# A nanobody against a DUF2190 protein

The nanobody covers a patch of strands and loops on a DUF2190 domain-containing protein from Pseudomonadota, where hydrophobic side chains lie among charged ones.

Target sequence: MRNHGLVKTFFAAAAFEGYRIVKFGADDDTVALATAPADKSLGVVDMLGASAAGVSCDIVLTGIAEVEYGGPVTRNDDLTADAQGRAVVAASGNRIIGKAMATGVLGDIGSVLLDRGVAA

Starting nanobody: QVQLVESGGGSVQAGGSLRLSCAASGQTSNIRKYGWFRQAPGKEREGVAALYTDSGSAYYADSVKGRFTVSLDNAKNTVYLQMNSLKPEDTALYYCAANVLIYLDDGSYVARLYWGQGTQVTVSA

Predicted complex (target, then binder):
Amino acid sequence: MRNHGLVKTFFAAAAFEGYRIVKFGADDDTVALATAPADKSLGVVDMLGASAAGVSCDIVLTGIAEVEYGGPVTRNDDLTADAQGRAVVAASGNRIIGKAMATGVLGDIGSVLLDRGVAA
Amino acid sequence: QVQLVESGGGSVQAGGSLRLSCAASGQTSNIRKYGWFRQAPGKEREGVAALYTDSGSAYYADSVKGRFTVSLDNAKNTVYLQMNSLKPEDTALYYCAANVLIYLDDGSYVARLYWGQGTQVTVSA
């Protein structure tokens, strides 16, 4: 299930696969893979990802995005980034990208309602 | 659950055109998106174009915008990549991918990516 709100084009700071969580890079128009629960996650890169630094990529910023799960996820869990920018269940105090819309397991492309914050 | 078979690759001179095909079989009604990807030797796999099956919307990498067009023939379960104004840097193994819904017992769903074997495109100067 997916219902995009705002999608914006950014430049990639490095190569990364599609369906991964990203954060701001060094410049206003760049994004990098989010690789830790403390990263201030911005959104999720769409299917095509980015092949190298400097290429354009489309980032879902609002609405419901598709994101690869990095482990077991239950519907309604708060989600954060793992070391590969996949969505995993957040622990208290982690930054979150949003709320899981579907239960799934490692490798599934699940759904996240984008709602950035900090897990309680 | 879904098989993807690419065809239409070959050799062409710069400025030429090729049309790639990707025939899908199996649980094709569960396909939500098709994608074309390419990988040149020694490089990371690069997303090229995507097509959403529900809306027909197409998306392209900057390097191919205006030159490549993705389209879908629903009756044949076949997605195409029309490649015009080809350049030597378009030389790569081109893969078809599909984002396929997997329905769970509780009526919800996740998706998985399925990949084809690839078809070679070679563009000479």
């Amino acid at each position: 299930m997916r219902n995009h709100g705002l999608v914006k084009t950014f430049f990639a700071a490095a190569a990364f696969e599609g369906y991964r969580i990203v954060k701001f890079g060094a410049d206003d128009d760049t994004v990098a893979l989010a690789t830790a629960p403390a990263d201030k996650s911005l959104g999720v890169v769409d299917m095509l990802g980015a092949s190298a630094a400097g290429v354009s990529c489309d980032i879902v910023l609002t609405g419901i995005a598709e994101v690869e799960y990095g482990g077991p996820v239950t519907r309604n869990d708060d989600l954060t980034a793992d070391a590969q920018g996949r969505a995993v269940v957040a622990a208290s105090g982690n930054r979150i990208i949003g709320k899981a819309m579907a239960t799934g397991v490692l490798g599934d492309i699940g759904s996240v309602l984008l709602d950035r914050g900090v897990a309680a | 659950q879904v098989q993807l078979v690419e065809s239409g690759g070959g050799s062409v001179q710069a400025g030429g055109s090729l049309r790639l095909s990707c025939a899908a079989s199996g649980q094709t009604s569960n396909i939500r998106k098709y994608g074309w990807f390419r990988q040149a030797p020694g490089k990371e796999r690069e997303g090229v174009a995507a097509l959403y099956t529900d809306s027909g919307s197409a998306y392209y990498a900057d390097s191919v915008k205006g030159r490549f067009t993705v389209s879908l023939d629903n009756a044949k379960n076949t997605v195409y990549l029309q490649m015009n104004s080809l350049k030597p840097e378009d030389t790569a193994l081109y893969y078809c991918a599909a984002n396929v819904l997997i329905y769970l017992d509780d009526g919800s769903y996740v998706a998985r990516l399925y990949w084809g074997q690839g078809t070679q495109v070679t563009v000479s100067a």

The binder's CDR3 runs alongside target D108 and I109, CDR1 faces target Y19, D46 and E66, and CDR2 and the framework cover target M47 and L48. Numbering is sequential along each chain, without an antibody scheme. All structures and outcomes here are computed rather than measured. Each round is compared with the baseline, the best design so far.

## Round 1: Y59->Q

Which way, if any, does Y59->Q move predicted binding?

It improves, and the mutation joins the baseline. In CDR2, tyrosine only grazes target L48 and D58, whereas glutamine hydrogen-bonds to target D46 and D58. Its flexible amide probably suits these carboxylates better. Binder Y109 meanwhile loses its packing against target M1.

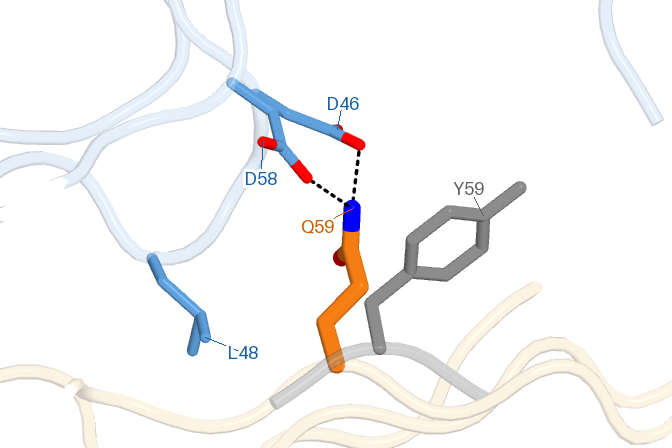
Y59->Q near target D46, L48 and D58, with the old side chain gray, the new one orange and target residues blue. Only one of the repeated predictions is pictured each time, with dashes for its possible hydrogen bonds; a bond that most other predictions lack is treated as absent in the text.

## Round 2: K33->E

Does K33->E improve the modelled fit with the target?

Yes, predicted binding improves, and the mutation is kept. This CDR1 position trades a salt bridge with target D46 for a hydrogen bond to target Y19, still resting against target M47. Elsewhere, binder D54 gains a salt bridge with target R2, while binder D106 and L113 lose contacts. Since the glutamate also lies near the like charge of target E66, the contacts do not fully explain the gain.

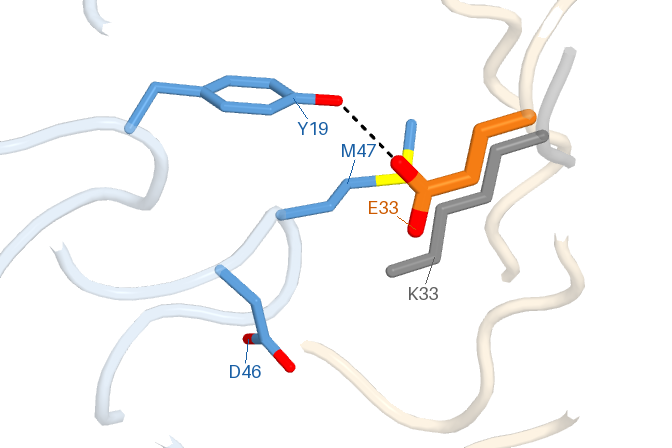
K33->E with target Y19, D46 and M47.

## Round 3: R112->T

Is predicted binding diminished in the R112->T variant?

Yes, greatly, so the baseline stands. The CDR3 arginine forms a salt bridge with target D108, while threonine merely brushes target I109. It is probably too short to engage the aspartate.

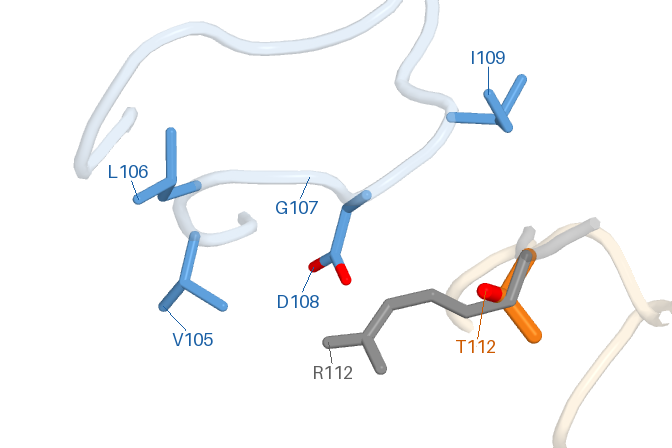
R112->T beside target V105 through I109.

## Round 4: N99->H

How does predicted binding respond to N99->H?

It deteriorates sharply, and N99 stays. This CDR3 asparagine hydrogen-bonds to target Y19 and E66. Histidine instead lies against target E66 and I109, and binder V110 loses its packing with target D108. The ring may be too bulky for this polar site.

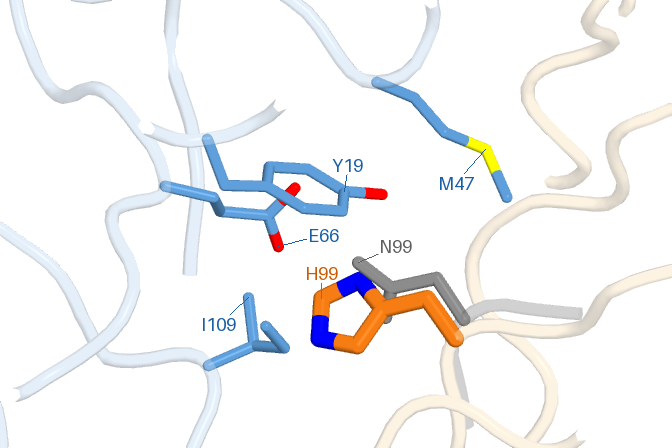
N99->H among target Y19, M47, E66 and I109.

## Round 5: R112->F

Does R112->F make the modelled interface more complementary?

No, predicted binding is far worse, and the mutation is dropped. Phenylalanine gives up the salt bridge to target D108 and finds no lasting partner, although binder E46 gains a hydrogen bond to target S51. Bulk alone apparently cannot replace a polar contact here.

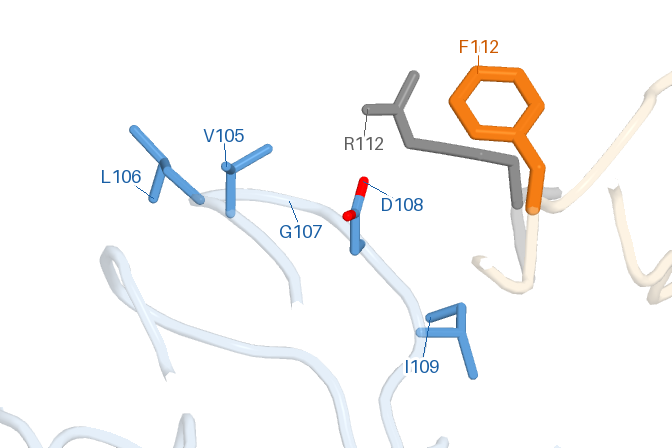
R112->F beside target V105 through I109.

## Round 6: L104->K and A111->S

Do L104->K and A111->S together diminish predicted binding?

No, they enhance it, and both CDR3 mutations are carried forward. Leucine has no stable target contact, but lysine forms a salt bridge with target D108. Serine keeps alanine's packing and backbone pairing with target I109, and its hydroxyl allows a hydrogen bond to target E66. The binder also gains hydrogen bonds to the target backbone, from S108 to T103 and from R112 to L106 and G107. Either mutation, or both, could be responsible.

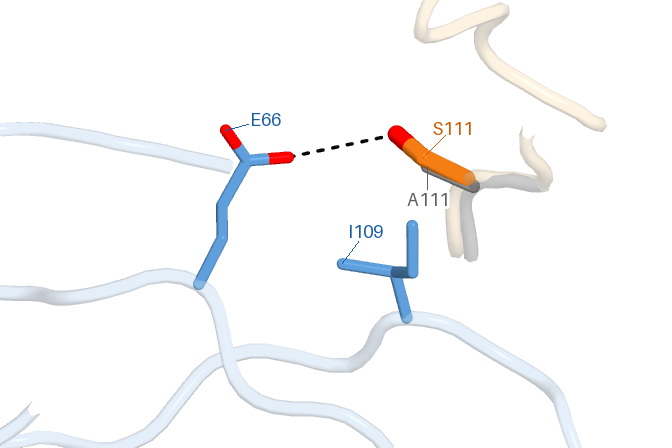
A111->S with target E66 and I109.

## Round 7: D54->H

In which direction, if any, does D54->H shift predicted binding?

There is no clear shift, and the baseline stays. CDR2 loses its salt bridge to target R2, and histidine makes no lasting contact. Binder E33 pairs with that arginine instead, giving up its hydrogen bond to target Y19, and this exchange may compensate.

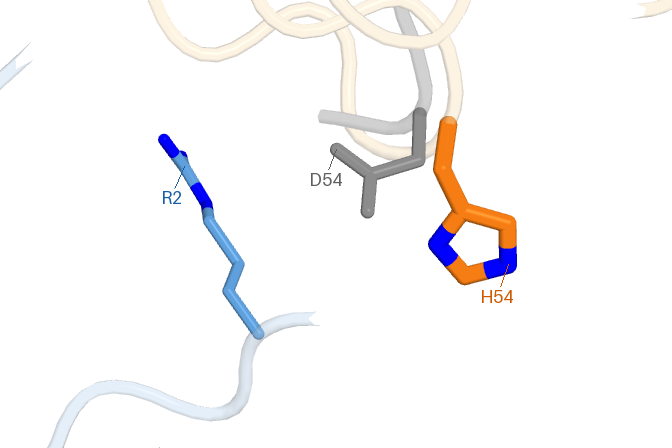
D54->H near target R2.

## Round 8: Y34->H

Does Y34->H improve the modelled fit?

No, predicted binding is essentially unchanged, so Y34 remains. Either CDR1 ring only skims target M47, which suggests that little is at stake in the swap.

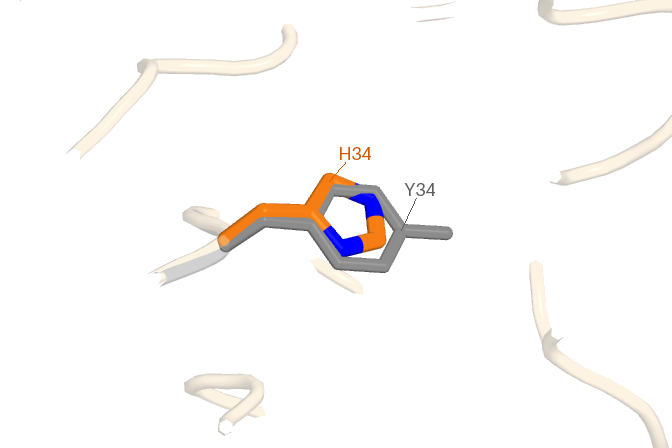
Y34->H, with no target residue close enough to draw.

## Round 9: N99->H

On the present baseline, does N99->H diminish predicted binding?

Yes, severely again, and it is discarded. This time histidine retains the hydrogen bonds to target Y19 and E66 and packs against them and target I109. However, binder K104 trades its salt bridge with target D108 for a bond to the backbone of target T103, which binder S108 releases. Binder S111 swaps packing against target I109 for another hydrogen bond. The larger ring may unsettle CDR3 even when its own bonds are satisfied.

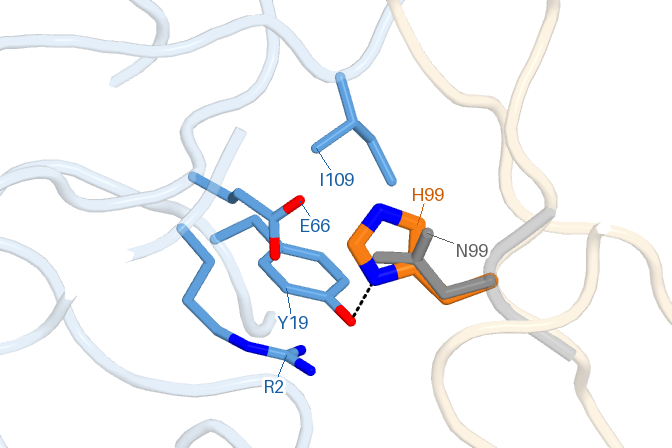
N99->H among target R2, Y19, E66 and I109.

## Round 10: S108->Q

What change in binding is expected from binder S108->Q?

Hardly any, and the baseline holds. The CDR3 serine touches target T103 and hydrogen-bonds to its backbone, while glutamine only grazes target R75 and M101. The serine's contacts seem dispensable.

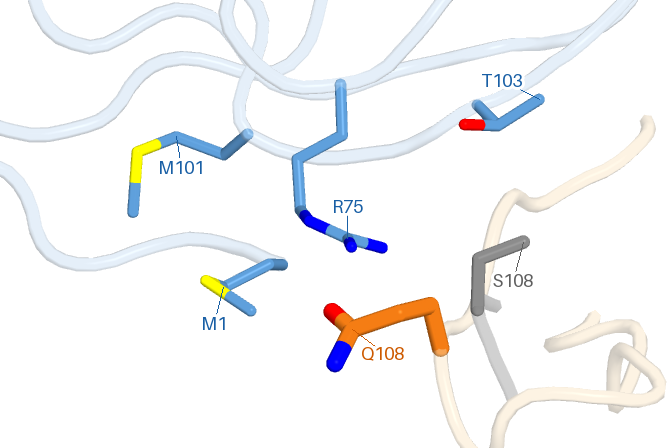
S108->Q with target M1, R75, M101 and T103.

## Round 11: G35->D and R112->K

Do G35->D and R112->K improve modelled complementarity?

No, predicted binding worsens greatly, and neither is kept. In the baseline, CDR1's G35 brushes target M47, and binder R112 engages target L106, G107 and D108. The variant cannot be placed reliably on the target, so its contacts are unknown. Aspartate might crowd the glycine site, or lysine might lack arginine's reach, but their effects cannot be separated.

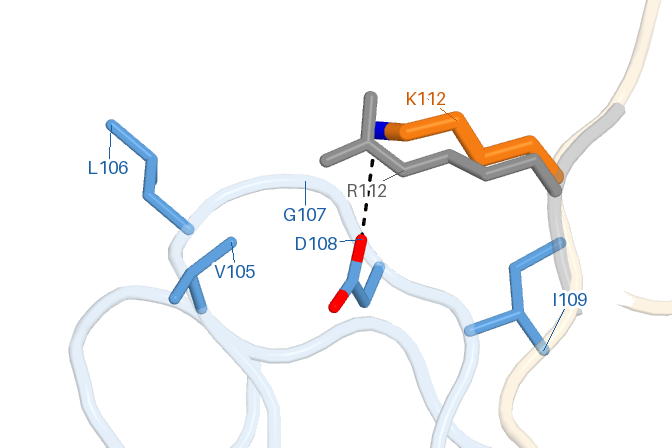
R112->K beside target V105 through I109.

## Round 12: L113->M

Is predicted binding weaker with L113->M?

No, it stays about level, and the baseline is retained. The CDR3 leucine rests against target Y19 and I109. Methionine does likewise and also reaches target M47, without evident benefit.

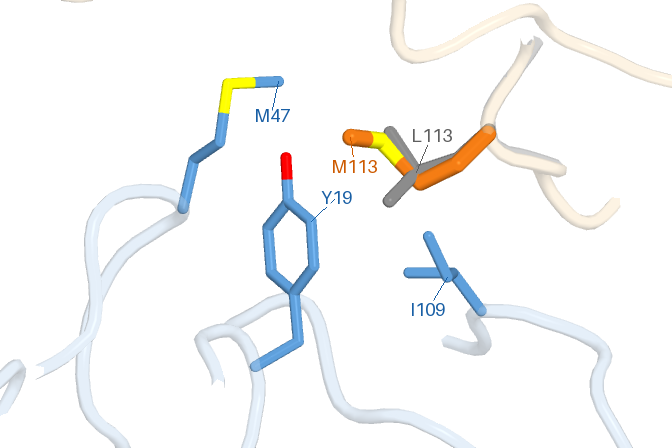
L113->M with target Y19, M47 and I109.

## Round 13: K104->V and L113->I

Which way does predicted binding go with K104->V and L113->I?

It scarcely moves, and neither is adopted. Isoleucine preserves the packing against target Y19 and I109. Valine loses the salt bridge to target D108, while binder D106 gains contact with target T103. The lysine's bridge therefore looks optional, though the other changes could mask its loss.

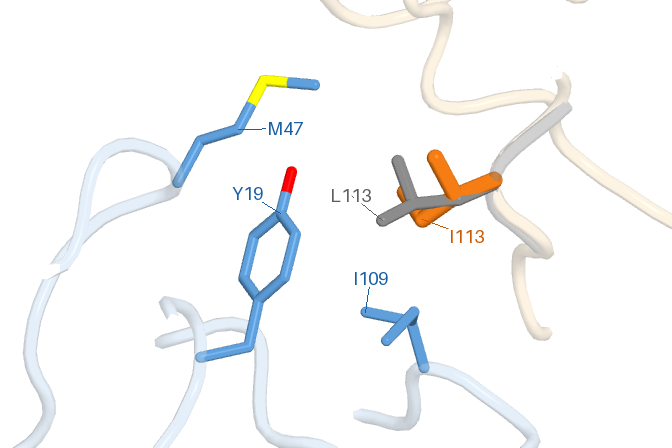
L113->I with target Y19, M47 and I109.

## Round 14: S108->T

Does binder S108->T give a better modelled fit?

No, predicted binding is much the same, and serine stays. Despite its hydroxyl, threonine loses the hydrogen bond to the backbone of target T103, only skimming that residue and target R75. Again, the bond appears to matter little.

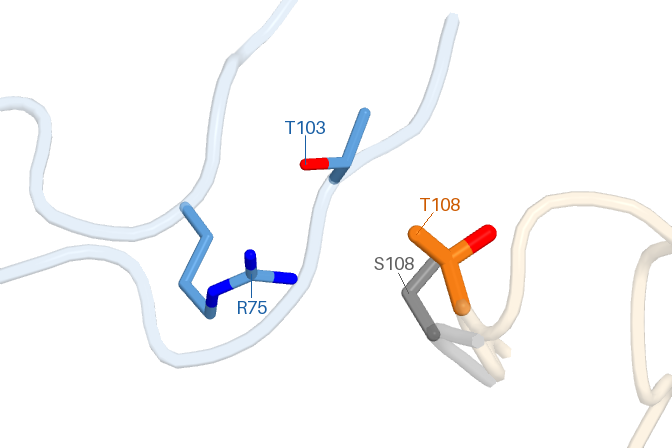
S108->T near target R75 and T103.

## Round 15: R32->E and Y109->S

Is predicted binding diminished by R32->E and Y109->S?

No, it is about the same, and the baseline stands. In CDR1, arginine sits near target R2 and glutamate near target E66, so one repulsion may replace another. In CDR3, serine loses tyrosine's packing against target M1, but binder L101 takes up that contact, perhaps compensating.

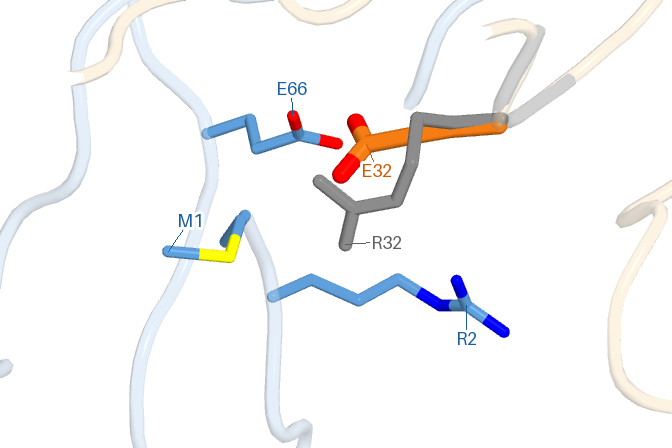
R32->E with target M1, R2 and E66.

## Round 16: Q59->N and L113->I

How do Q59->N and L113->I alter predicted binding?

Very little, so neither is carried forward. In this baseline, binder Q59 only grazes target D46, L48 and D58. Asparagine hydrogen-bonds to those aspartates and packs against the leucine, while isoleucine maintains contact with target Y19 and I109. A lost salt bridge between framework R45 and target E17 may offset any gain.

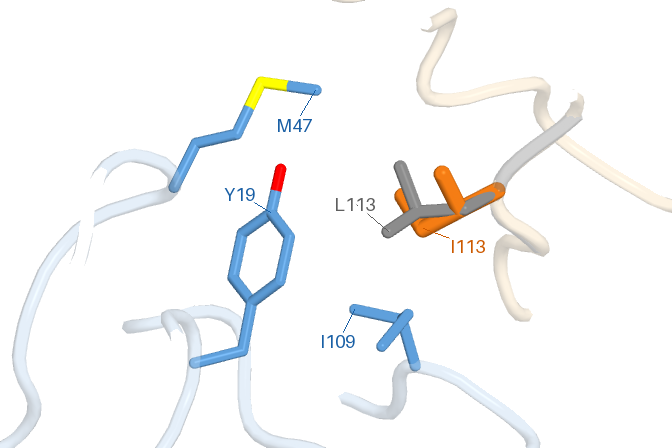
L113->I beside target Y19, M47 and I109.

## Round 17: R112->H

Does R112->H improve complementarity in the model?

No, predicted binding is roughly unchanged, and arginine stays. Histidine gives up the salt bridge with target D108 and the bonds to the backbone of target L106 and G107. It still touches and hydrogen-bonds to the aspartate, which may be enough in this baseline.

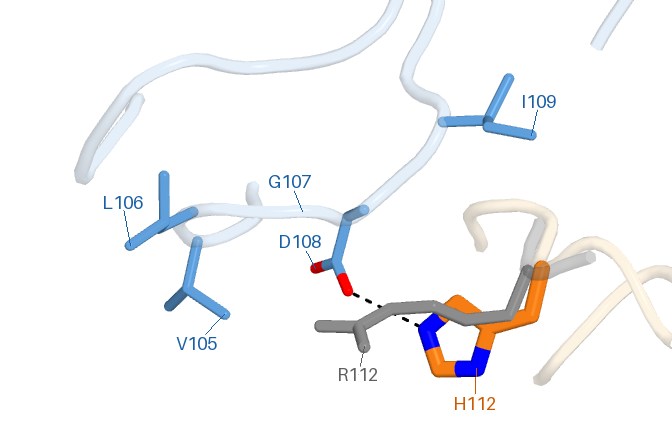
R112->H beside target V105 through I109.

## The resulting design

The best design comes from round 6 and carries K33->E, Y59->Q, L104->K and A111->S. Its predicted binding is far better than the starting nanobody's, and its interface is modelled with confidence.

Final sequence: QVQLVESGGGSVQAGGSLRLSCAASGQTSNIREYGWFRQAPGKEREGVAALYTDSGSAQYADSVKGRFTVSLDNAKNTVYLQMNSLKPEDTALYYCAANVLIYKDDGSYVSRLYWGQGTQVTVSA

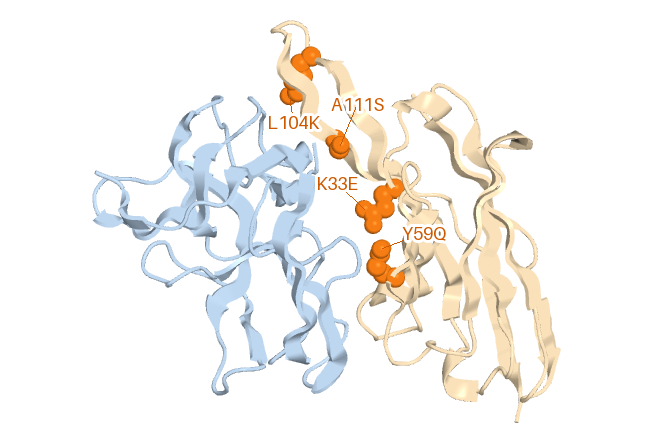
The whole final complex, with the target pale blue, the binder pale orange and side chains that differ from the start as orange spheres.

## What this target wants from a binder

The predictions favor a CDR3 that pairs its backbone with target I109 and offers polar partners to the residues nearby. Binder position 99 prefers a compact asparagine facing target Y19 and E66. Position 112 appears to need a hydrogen-bond donor that reaches target D108: arginine, or histidine at least alongside binder K104 and S111. That lysine and serine help as a pair, with the lysine seemingly replaceable. At position 113, leucine, methionine or isoleucine can cover target Y19 and I109.

Outside CDR3, the predictions favor glutamate over lysine at binder position 33, and an amide over tyrosine at 59, near target D46 and D58. Binder positions 32, 34, 54, 108 and 109 tolerate the substitutions tried. The changes to avoid, on these predictions, are histidine at 99, threonine or phenylalanine at 112, and G35->D combined with R112->K.